The target was a putative zinc-binding protein from Colwelliaceae.

Target sequence: MKNNKPLVFSCSGCSHLATMANDIALTLDSDGIAEMSCISWLMAASDEKIKAKCLGRKVILIEGCGDSCSQDCLIKAGVNIDAHFNISDLGFIARSASDGSLQENSIAMAHVYAELSRLGLSTT

Starting antibody Fv, with heavy chain (HC) and light chain (LC) each numbered sequentially: VH: EVQLVESGGGLVQPGGSLRLSCAASGFSIGSYFMHWVRQAPGKGLEWVGWIFPFVGATNYADSVKGRFTISADTSKNTAYLQMNSLRAEDTAVYYCARLVSGLAITSGGAPRLDYWGQGTLVTVSS VL: DIQMTQSPSSLSASVGDRVTITCRASQDVRKLLAWYQQKPGKAPKLLIYSASTLQSGVPSRFSGSGSGTDFTLTISSLQPEDFATYYCQQSFLGSYTFGQGTKVEIK

Backbone model:
Amino acid sequence: MKNNKPLVFSCSGCSHLATMANDIALTLDSDGIAEMSCISWLMAASDEKIKAKCLGRKVILIEGCGDSCSQDCLIKAGVNIDAHFNISDLGFIARSASDGSLQENSIAMAHVYAELSRLGLSTT
Amino acid sequence: EVQLVESGGGLVQPGGSLRLSCAASGFSIGSYFMHWVRQAPGKGLEWVGWIFPFVGATNYADSVKGRFTISADTSKNTAYLQMNSLRAEDTAVYYCARLVSGLAITSGGAPRLDYWGQGTLVTVSS
Amino acid sequence: DIQMTQSPSSLSASVGDRVTITCRASQDVRKLLAWYQQKPGKAPKLLIYSASTLQSGVPSRFSGSGSGTDFTLTISSLQPEDFATYYCQQSFLGSYTFGQGTKVEIK
């Protein structure tokens, strides 16, 4: 049927890792690689709306730390995750959201893009 | 099949410059970190740096910062190492290698260098 | 920079021996560690990543363990093709550092 862009969700925490995850998701949307959607919408929407939005689409989740609360939200909503990233797996340590680093962001973004390409979830 | 072929090694005088090439086949370098790793004769492996060509991001070991520059030409599927102000201690076999990120939890794993070229020898002496 | 120290620097062993090589990081690198094998005149070959995950095509006699600062590569029953130099490598925070290497020689 139609080829739809993947959906991307990011965590909503207050740490700089959460901010990095959100920035990467926004950049994926801006680059046309994925459509960004919100965990808060997911938790408020009806089952019919969730099914309609996710039908036939790959799902990307980008989290900032290992708590996996966003993963739990998607699982409870019956949404399978096709690519799940935890930015802290690169060794970054959670700090205040205002403490973000351009170099850290660049490294994390490059890793997400590389992995999405390898998994066939991005077009070039 | 994935292949990486380095070229451009040779003899150069101290203070000179040399450009190495890493021609890739079997994949597009645009979406992979491409690394340079060197090995002095009889010594161990030393990481030199990487490029992620899609966005042009780079990082370098402290020993080569300011002297070496990594670049890529995705239309030629080739990465480059520009070496300036060469010193005797830069004498080594230079390898290029491809990095698998592995960051996705669903694919499992940490970053690792899964394919390497054969290496090209750079000798810095008068 | 994170420093990686391998021990021993060399060892002699016989075919069939159990061989253990250790790698120590100067700081916590979690499980961001890979092991490579290199034979003379050849490029390195990936054996293990994520501290303990075996690369496709690598014999099951190779295993890895550890996290944080202390890591171990084990060859359960040494084969003639395993005489080589082994390197650990960390990938913490987008920098990459190799250990000095461990040469495994025939006794």

All structures and binding outcomes reported here were predicted by computation, and none came from an assay.

With HC Ala57Leu, the complex was predicted to be more stable than with the starting design. In CDR-H2, the alanine had only grazed target Ser106, whereas the leucine packed against both Ser106 and Ile107 of the target. The longer nonpolar side chain probably filled space along this helix that a methyl group could not reach. This variant became the baseline.

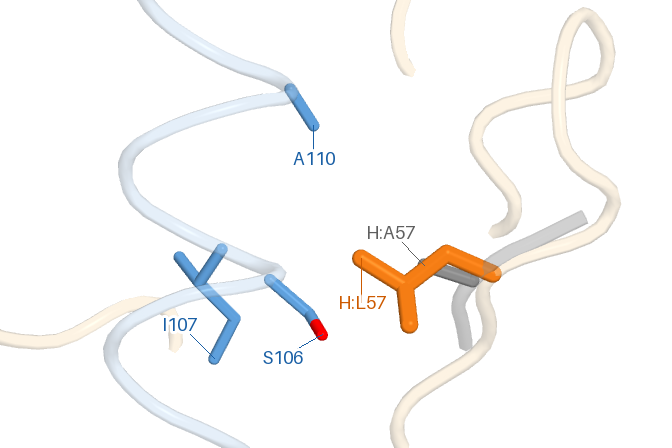
HC Ala57Leu beside target Ser106, Ile107 and Ala110, with the old side chain in gray, the new one in orange and target residues in blue. These views use one predicted model apiece and draw its polar contacts as dashes; the text counts only contacts that most of the models share.

Against the baseline, HC Ser101Asp with HC Arg112Lys likely lost on binding. In CDR-H3, the aspartate kept the serine's hydrogen bond to target His111 and packed against target His111 and Glu115, but brought its negative charge close to that glutamate. HC Pro111 also lost its packing on target His111. HC residue 112 made no steady target contact as arginine or lysine. Charge repulsion was a plausible cause, though not an isolated one, and neither substitution was kept.

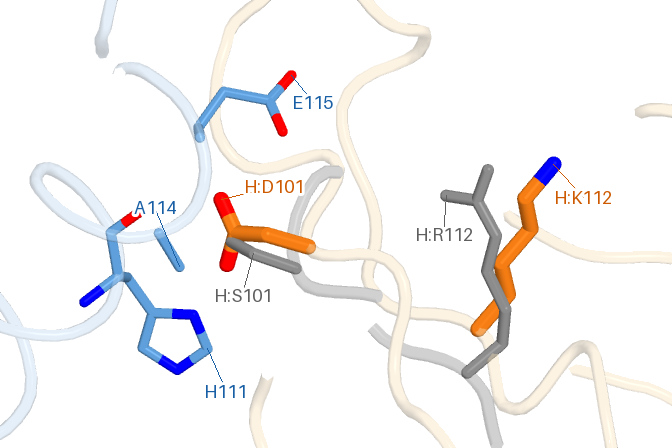
HC Ser101Asp and HC Arg112Lys, shown with target His111, Ala114 and Glu115.

With HC Phe54Arg and HC Ser107Thr, predicted affinity stayed about where it was. The arginine packed on target Tyr113 as the phenylalanine had, suggesting that its long side chain could stand in for the ring. In CDR-H3, the threonine gave up the serine's hydrogen bonds to target Glu115 and Arg118 but packed on target Leu119, possibly an even trade. The baseline was unchanged.

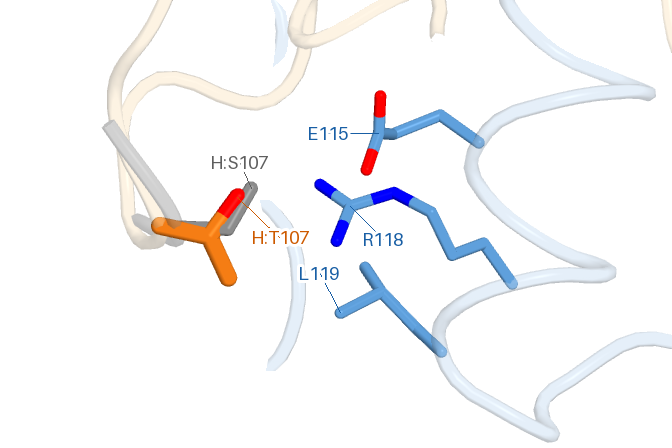
HC Ser107Thr, shown with target Glu115, Arg118 and Leu119.

After HC Phe54Glu and HC Thr106Ile, computed affinity was far lower, and the complex could not be modelled with confidence. In the baseline, HC Phe54 packed on target Tyr113, while HC Thr106 hydrogen-bonded to the backbone of target Asp82 and His84 and packed on target Ala83 and His84. Glutamate offers little nonpolar surface to a tyrosine, and isoleucine has no hydroxyl for hydrogen bonding. Either change could have contributed, and both were discarded.

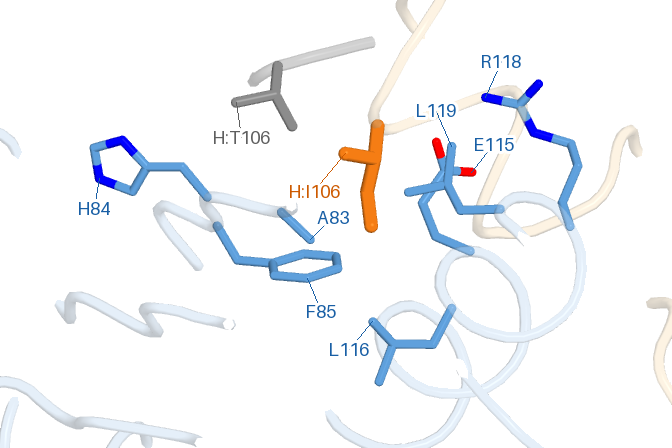
HC Thr106Ile laid onto the earlier design's pose, with target Ala83, His84, Phe85, Glu115, Leu116, Arg118 and Leu119.

The variant carrying HC Phe52Trp and LC Tyr96Phe was predicted to be a much worse binder than the baseline, and had no reliable pose. HC Phe52 had rested on target Ala110, Tyr113 and Ala114, where a larger indole ring may not have fitted. LC Tyr96, in CDR-L3, had only brushed target His111, although removing its hydroxyl could also have mattered. Neither substitution was carried forward.

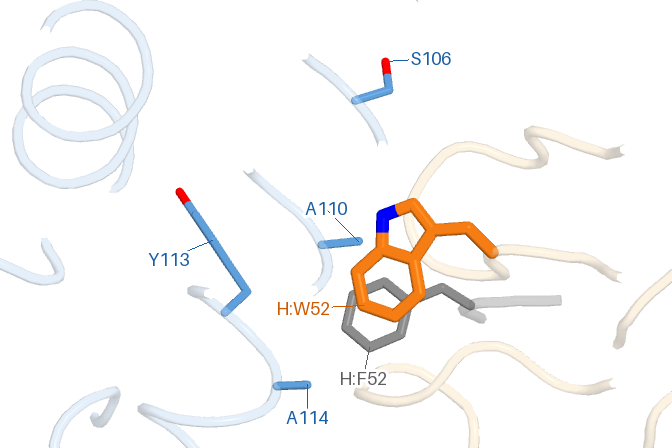
HC Phe52Trp, shown with target Ser106, Ala110, Tyr113 and Ala114.

Once the binder acquired HC Val55Phe and HC Arg112Lys, the modelled complex was more stable. The valine in CDR-H2 had made no steady target contact, but the phenylalanine packed on target Met109, Ala110 and Tyr113, extending the nonpolar coverage of the helix. LC Arg30 also gained packing on target Gly91. HC residue 112 again stayed out of steady contact, so the new ring was the likelier source of the gain, though it was not tested alone. Both substitutions entered the baseline.

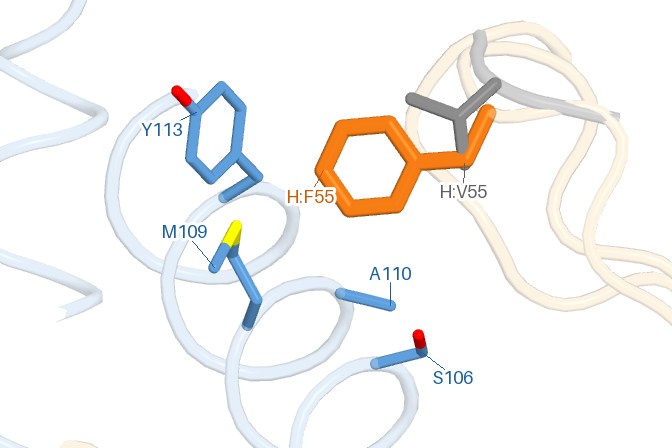
HC Val55Phe, shown with target Ser106, Met109, Ala110 and Tyr113.

HC Pro111Arg likely lost to the baseline on binding by a wide margin, and gave no dependable model of the complex. The proline had made only marginal contact with target His111, too little to explain so large an effect. Its rigid ring may have helped shape CDR-H3, or the site may have been ill suited to a long, charged side chain. The proline was retained.

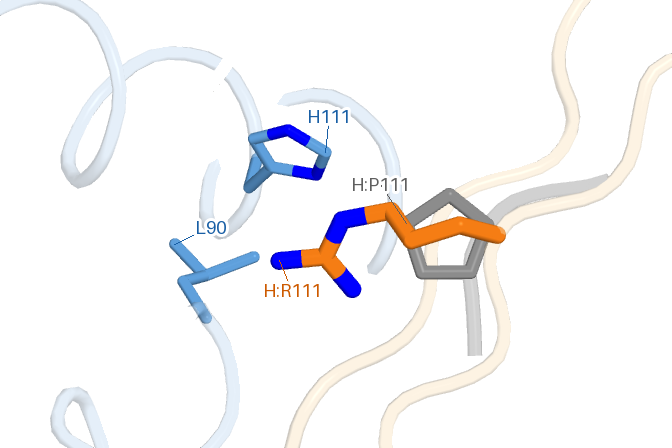
HC Pro111Arg laid onto the earlier design's pose, with target Leu90 and His111.

With HC Phe33Thr and HC Ser107Gln, predicted affinity fell sharply, and the binder could not be placed with confidence. HC Phe33, in CDR-H1, had packed on target Ala110 and His111, a surface that a small threonine would probably cover poorly. The longer glutamine may also have been unable to reproduce the serine's hydrogen bonds to target Glu115 and Arg118. The two effects could not be separated, and the baseline stood.

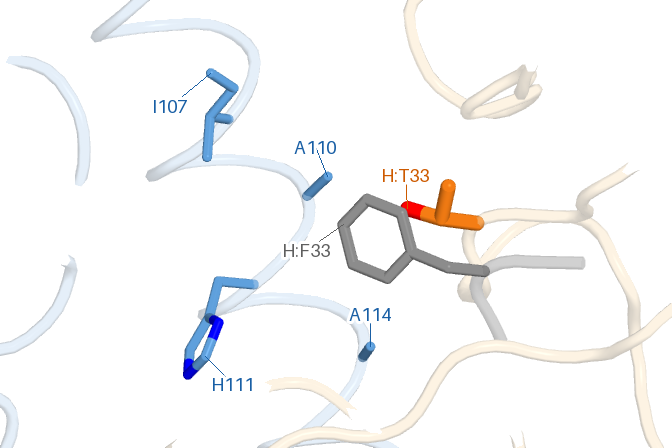
HC Phe33Thr, shown with target Ile107, Ala110, His111 and Ala114.

After HC Ile105His and LC Leu93Thr, modelled affinity was much lower. HC Ile105 had formed a backbone-to-backbone hydrogen bond with target His84 and packed on the target strand at His84 and Asn86, whereas the histidine only skimmed His84. LC Leu93 had made a similar bond with target Leu90 and packed on target Gly91 and Phe92, but the threonine held no steady contact.

Elsewhere, HC Ala104, HC Ser107 and LC Arg30 lost contacts with target Glu115, Arg118 and Ser88, respectively. New contacts from HC Tyr32 and HC Ser101 to target Arg118 apparently did not make up for the loss of both backbone anchors. The variant was dropped.

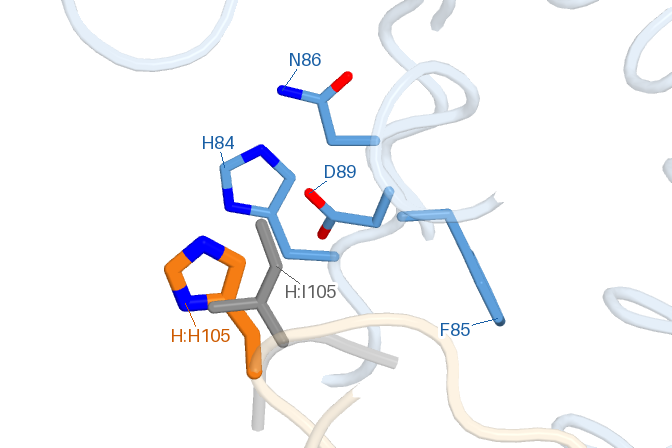
HC Ile105His, shown with target His84, Phe85, Asn86 and Asp89.

The variant with HC Phe55Val and HC Ser107Tyr was expected to bind far less well than the baseline. Returning to valine removed the packing on target Met109, Ala110 and Tyr113. The tyrosine reached the backbone of target Asp82 and packed on target Leu119, but lacked the serine's hydrogen bonds to target Glu115 and Arg118. LC Leu32 gained packing on target Asp89, while LC Arg30 lost it on target Gly91. The lost helix contacts probably outweighed the additions, and neither substitution was kept.

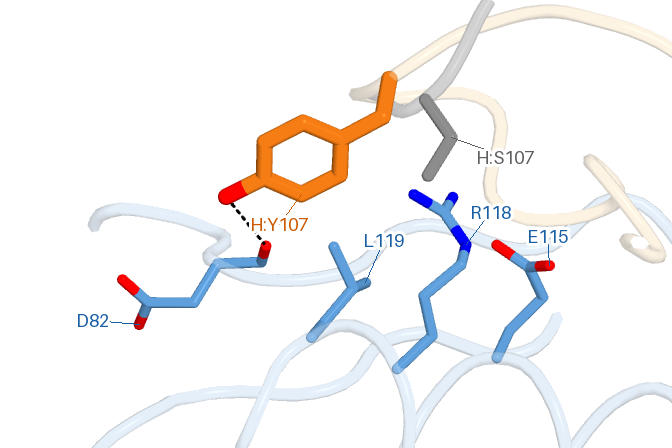
HC Ser107Tyr, shown with target Asp82, Glu115, Arg118 and Leu119.

With HC Thr106Arg and LC Leu93Gly, the complex was computed to be more stable. In this baseline the threonine lay only loosely against target Asp82, Ala83 and His84, and the arginine merely grazed Asp82. The glycine gave up the leucine's packing on target Gly91 and Phe92 but, unlike the earlier threonine there, preserved the backbone hydrogen bond with target Leu90. HC Ala104 gained a backbone hydrogen bond to target Glu115, and LC Arg30 lost packing on target Gly91. These contacts did not clearly explain the gain, and neither substitution could be credited alone. The variant became the baseline.

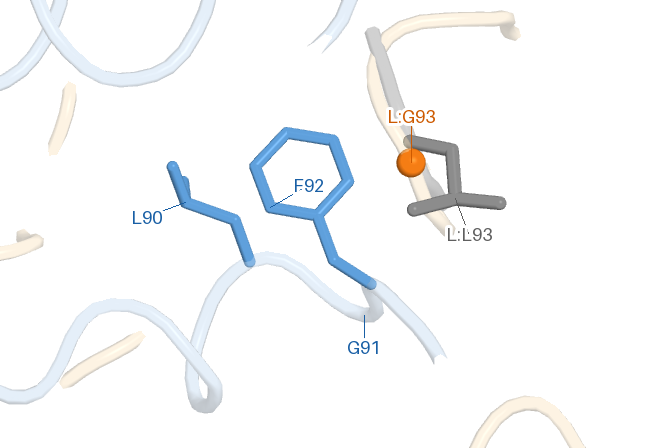
LC Leu93Gly, shown with target Leu90, Gly91 and Phe92.

Against the baseline, HC Phe33Asn likely lost heavily on binding, and no trustworthy pose emerged. The phenylalanine had covered target Ala110 and His111. Both small polar replacements tried here coincided with a large predicted loss, and this one was made alone, which suggested that the site needed a large nonpolar side chain. The phenylalanine was retained.

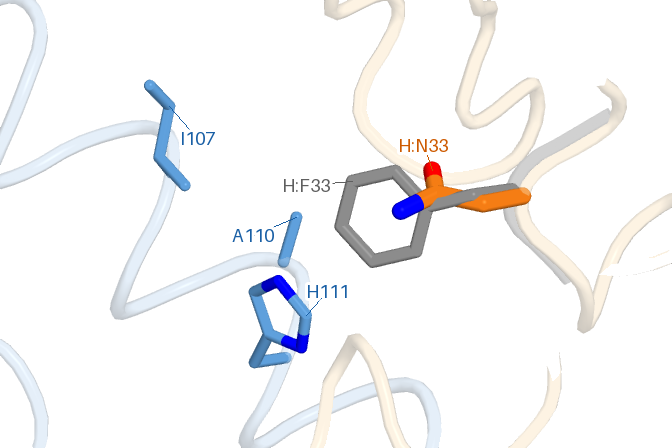
HC Phe33Asn laid onto the earlier design's pose, with target Ile107, Ala110 and His111.

With HC Ser107Thr and HC Ala110Lys, predicted affinity fell. This time the threonine kept the hydrogen bonds to target Glu115 and Arg118 while adding packing on target Leu119. The lysine, replacing a CDR-H3 alanine with no steady contact, packed against target Asp89 and formed a salt bridge with it. However, HC Phe52 lost its packing on target Tyr113, HC Ala104 its backbone hydrogen bond to target Glu115, and LC Arg30 its hydrogen bond to the backbone of target Phe92. The local gains may have come at the expense of the wider fit, and the baseline was unchanged.

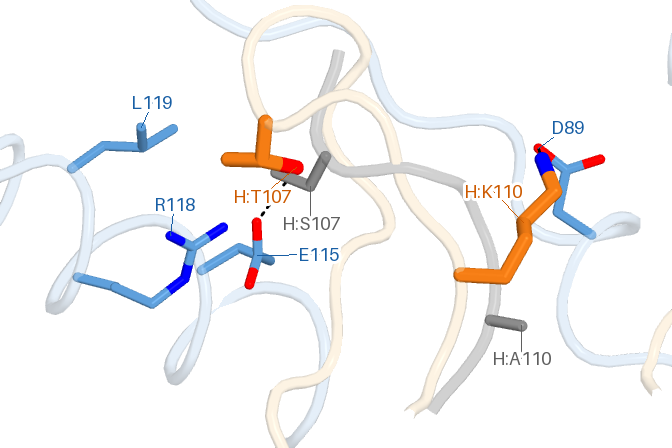
HC Ser107Thr and HC Ala110Lys, shown with target Asp89, Glu115, Arg118 and Leu119.

After HC Pro111Arg was applied to the current baseline, computed affinity was again far lower. The proline had scarcely reached target His111, whereas the arginine packed on target Leu90 and His111 and hydrogen-bonded to the backbone of target Asp89. HC Ile105 also gained packing on target Phe85 and Asn86. However, HC Ser101 lost its packing on target His111 and Glu115, and HC Ala104 lost its backbone hydrogen bond to that glutamate. This was consistent with the proline holding CDR-H3 in a shape suited to the helix, and the substitution was discarded.

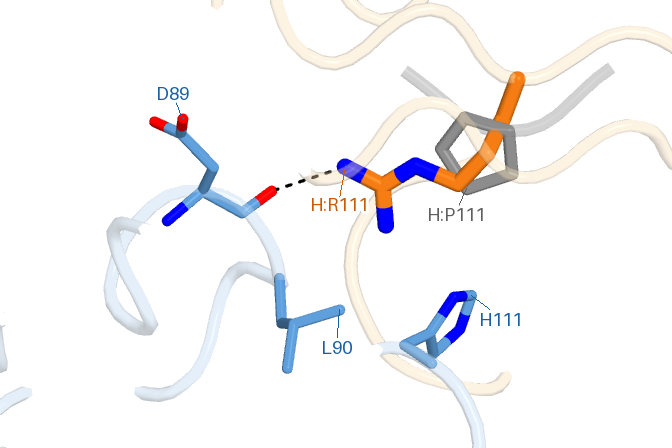
HC Pro111Arg, shown with target Asp89, Leu90 and His111.

The best design overall carried HC Val55Phe, HC Ala57Leu, HC Thr106Arg, HC Arg112Lys and LC Leu93Gly. It was predicted to bind far better than the starting design, with a confidently modelled interface.

Final sequence: VH: EVQLVESGGGLVQPGGSLRLSCAASGFSIGSYFMHWVRQAPGKGLEWVGWIFPFFGLTNYADSVKGRFTISADTSKNTAYLQMNSLRAEDTAVYYCARLVSGLAIRSGGAPKLDYWGQGTLVTVSS VL: DIQMTQSPSSLSASVGDRVTITCRASQDVRKLLAWYQQKPGKAPKLLIYSASTLQSGVPSRFSGSGSGTDFTLTISSLQPEDFATYYCQQSFGGSYTFGQGTKVEIK

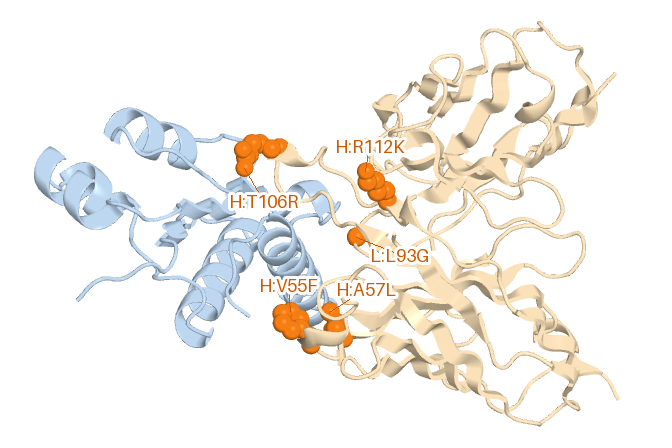
The whole final complex, with the target in pale blue, the binder in pale orange and side chains that differ from the start as orange spheres.

Overall, the predictions favored broad nonpolar coverage of the target helix from Ser106 to Ala114, with phenylalanine at HC 33, 52 and 55, tryptophan at HC 50 and leucine at HC 57. HC 54 appeared to accept phenylalanine or arginine against target Tyr113. Around target His111, Glu115 and Arg118, the favored design used small, neutral hydrogen-bonding residues at HC 101 and 107, together with the backbone of HC Gly102 and Ala104. HC Leu103 and LC Leu32 covered target Leu90, LC Phe92 packed on target Gly91 and Ile93, and HC Ile105 and LC Gly93 made backbone hydrogen bonds to target His84 and Leu90, respectively.

The predictions argued most directly against a small polar residue at HC 33 and arginine in place of HC Pro111. Paired substitutions also cautioned against negative charge near target Glu115, greater bulk at HC 52 or 107, and loss of the backbone anchors. Added contacts were not enough in themselves, as variants that gained some while disturbing the existing hold on the helix were predicted to bind less well.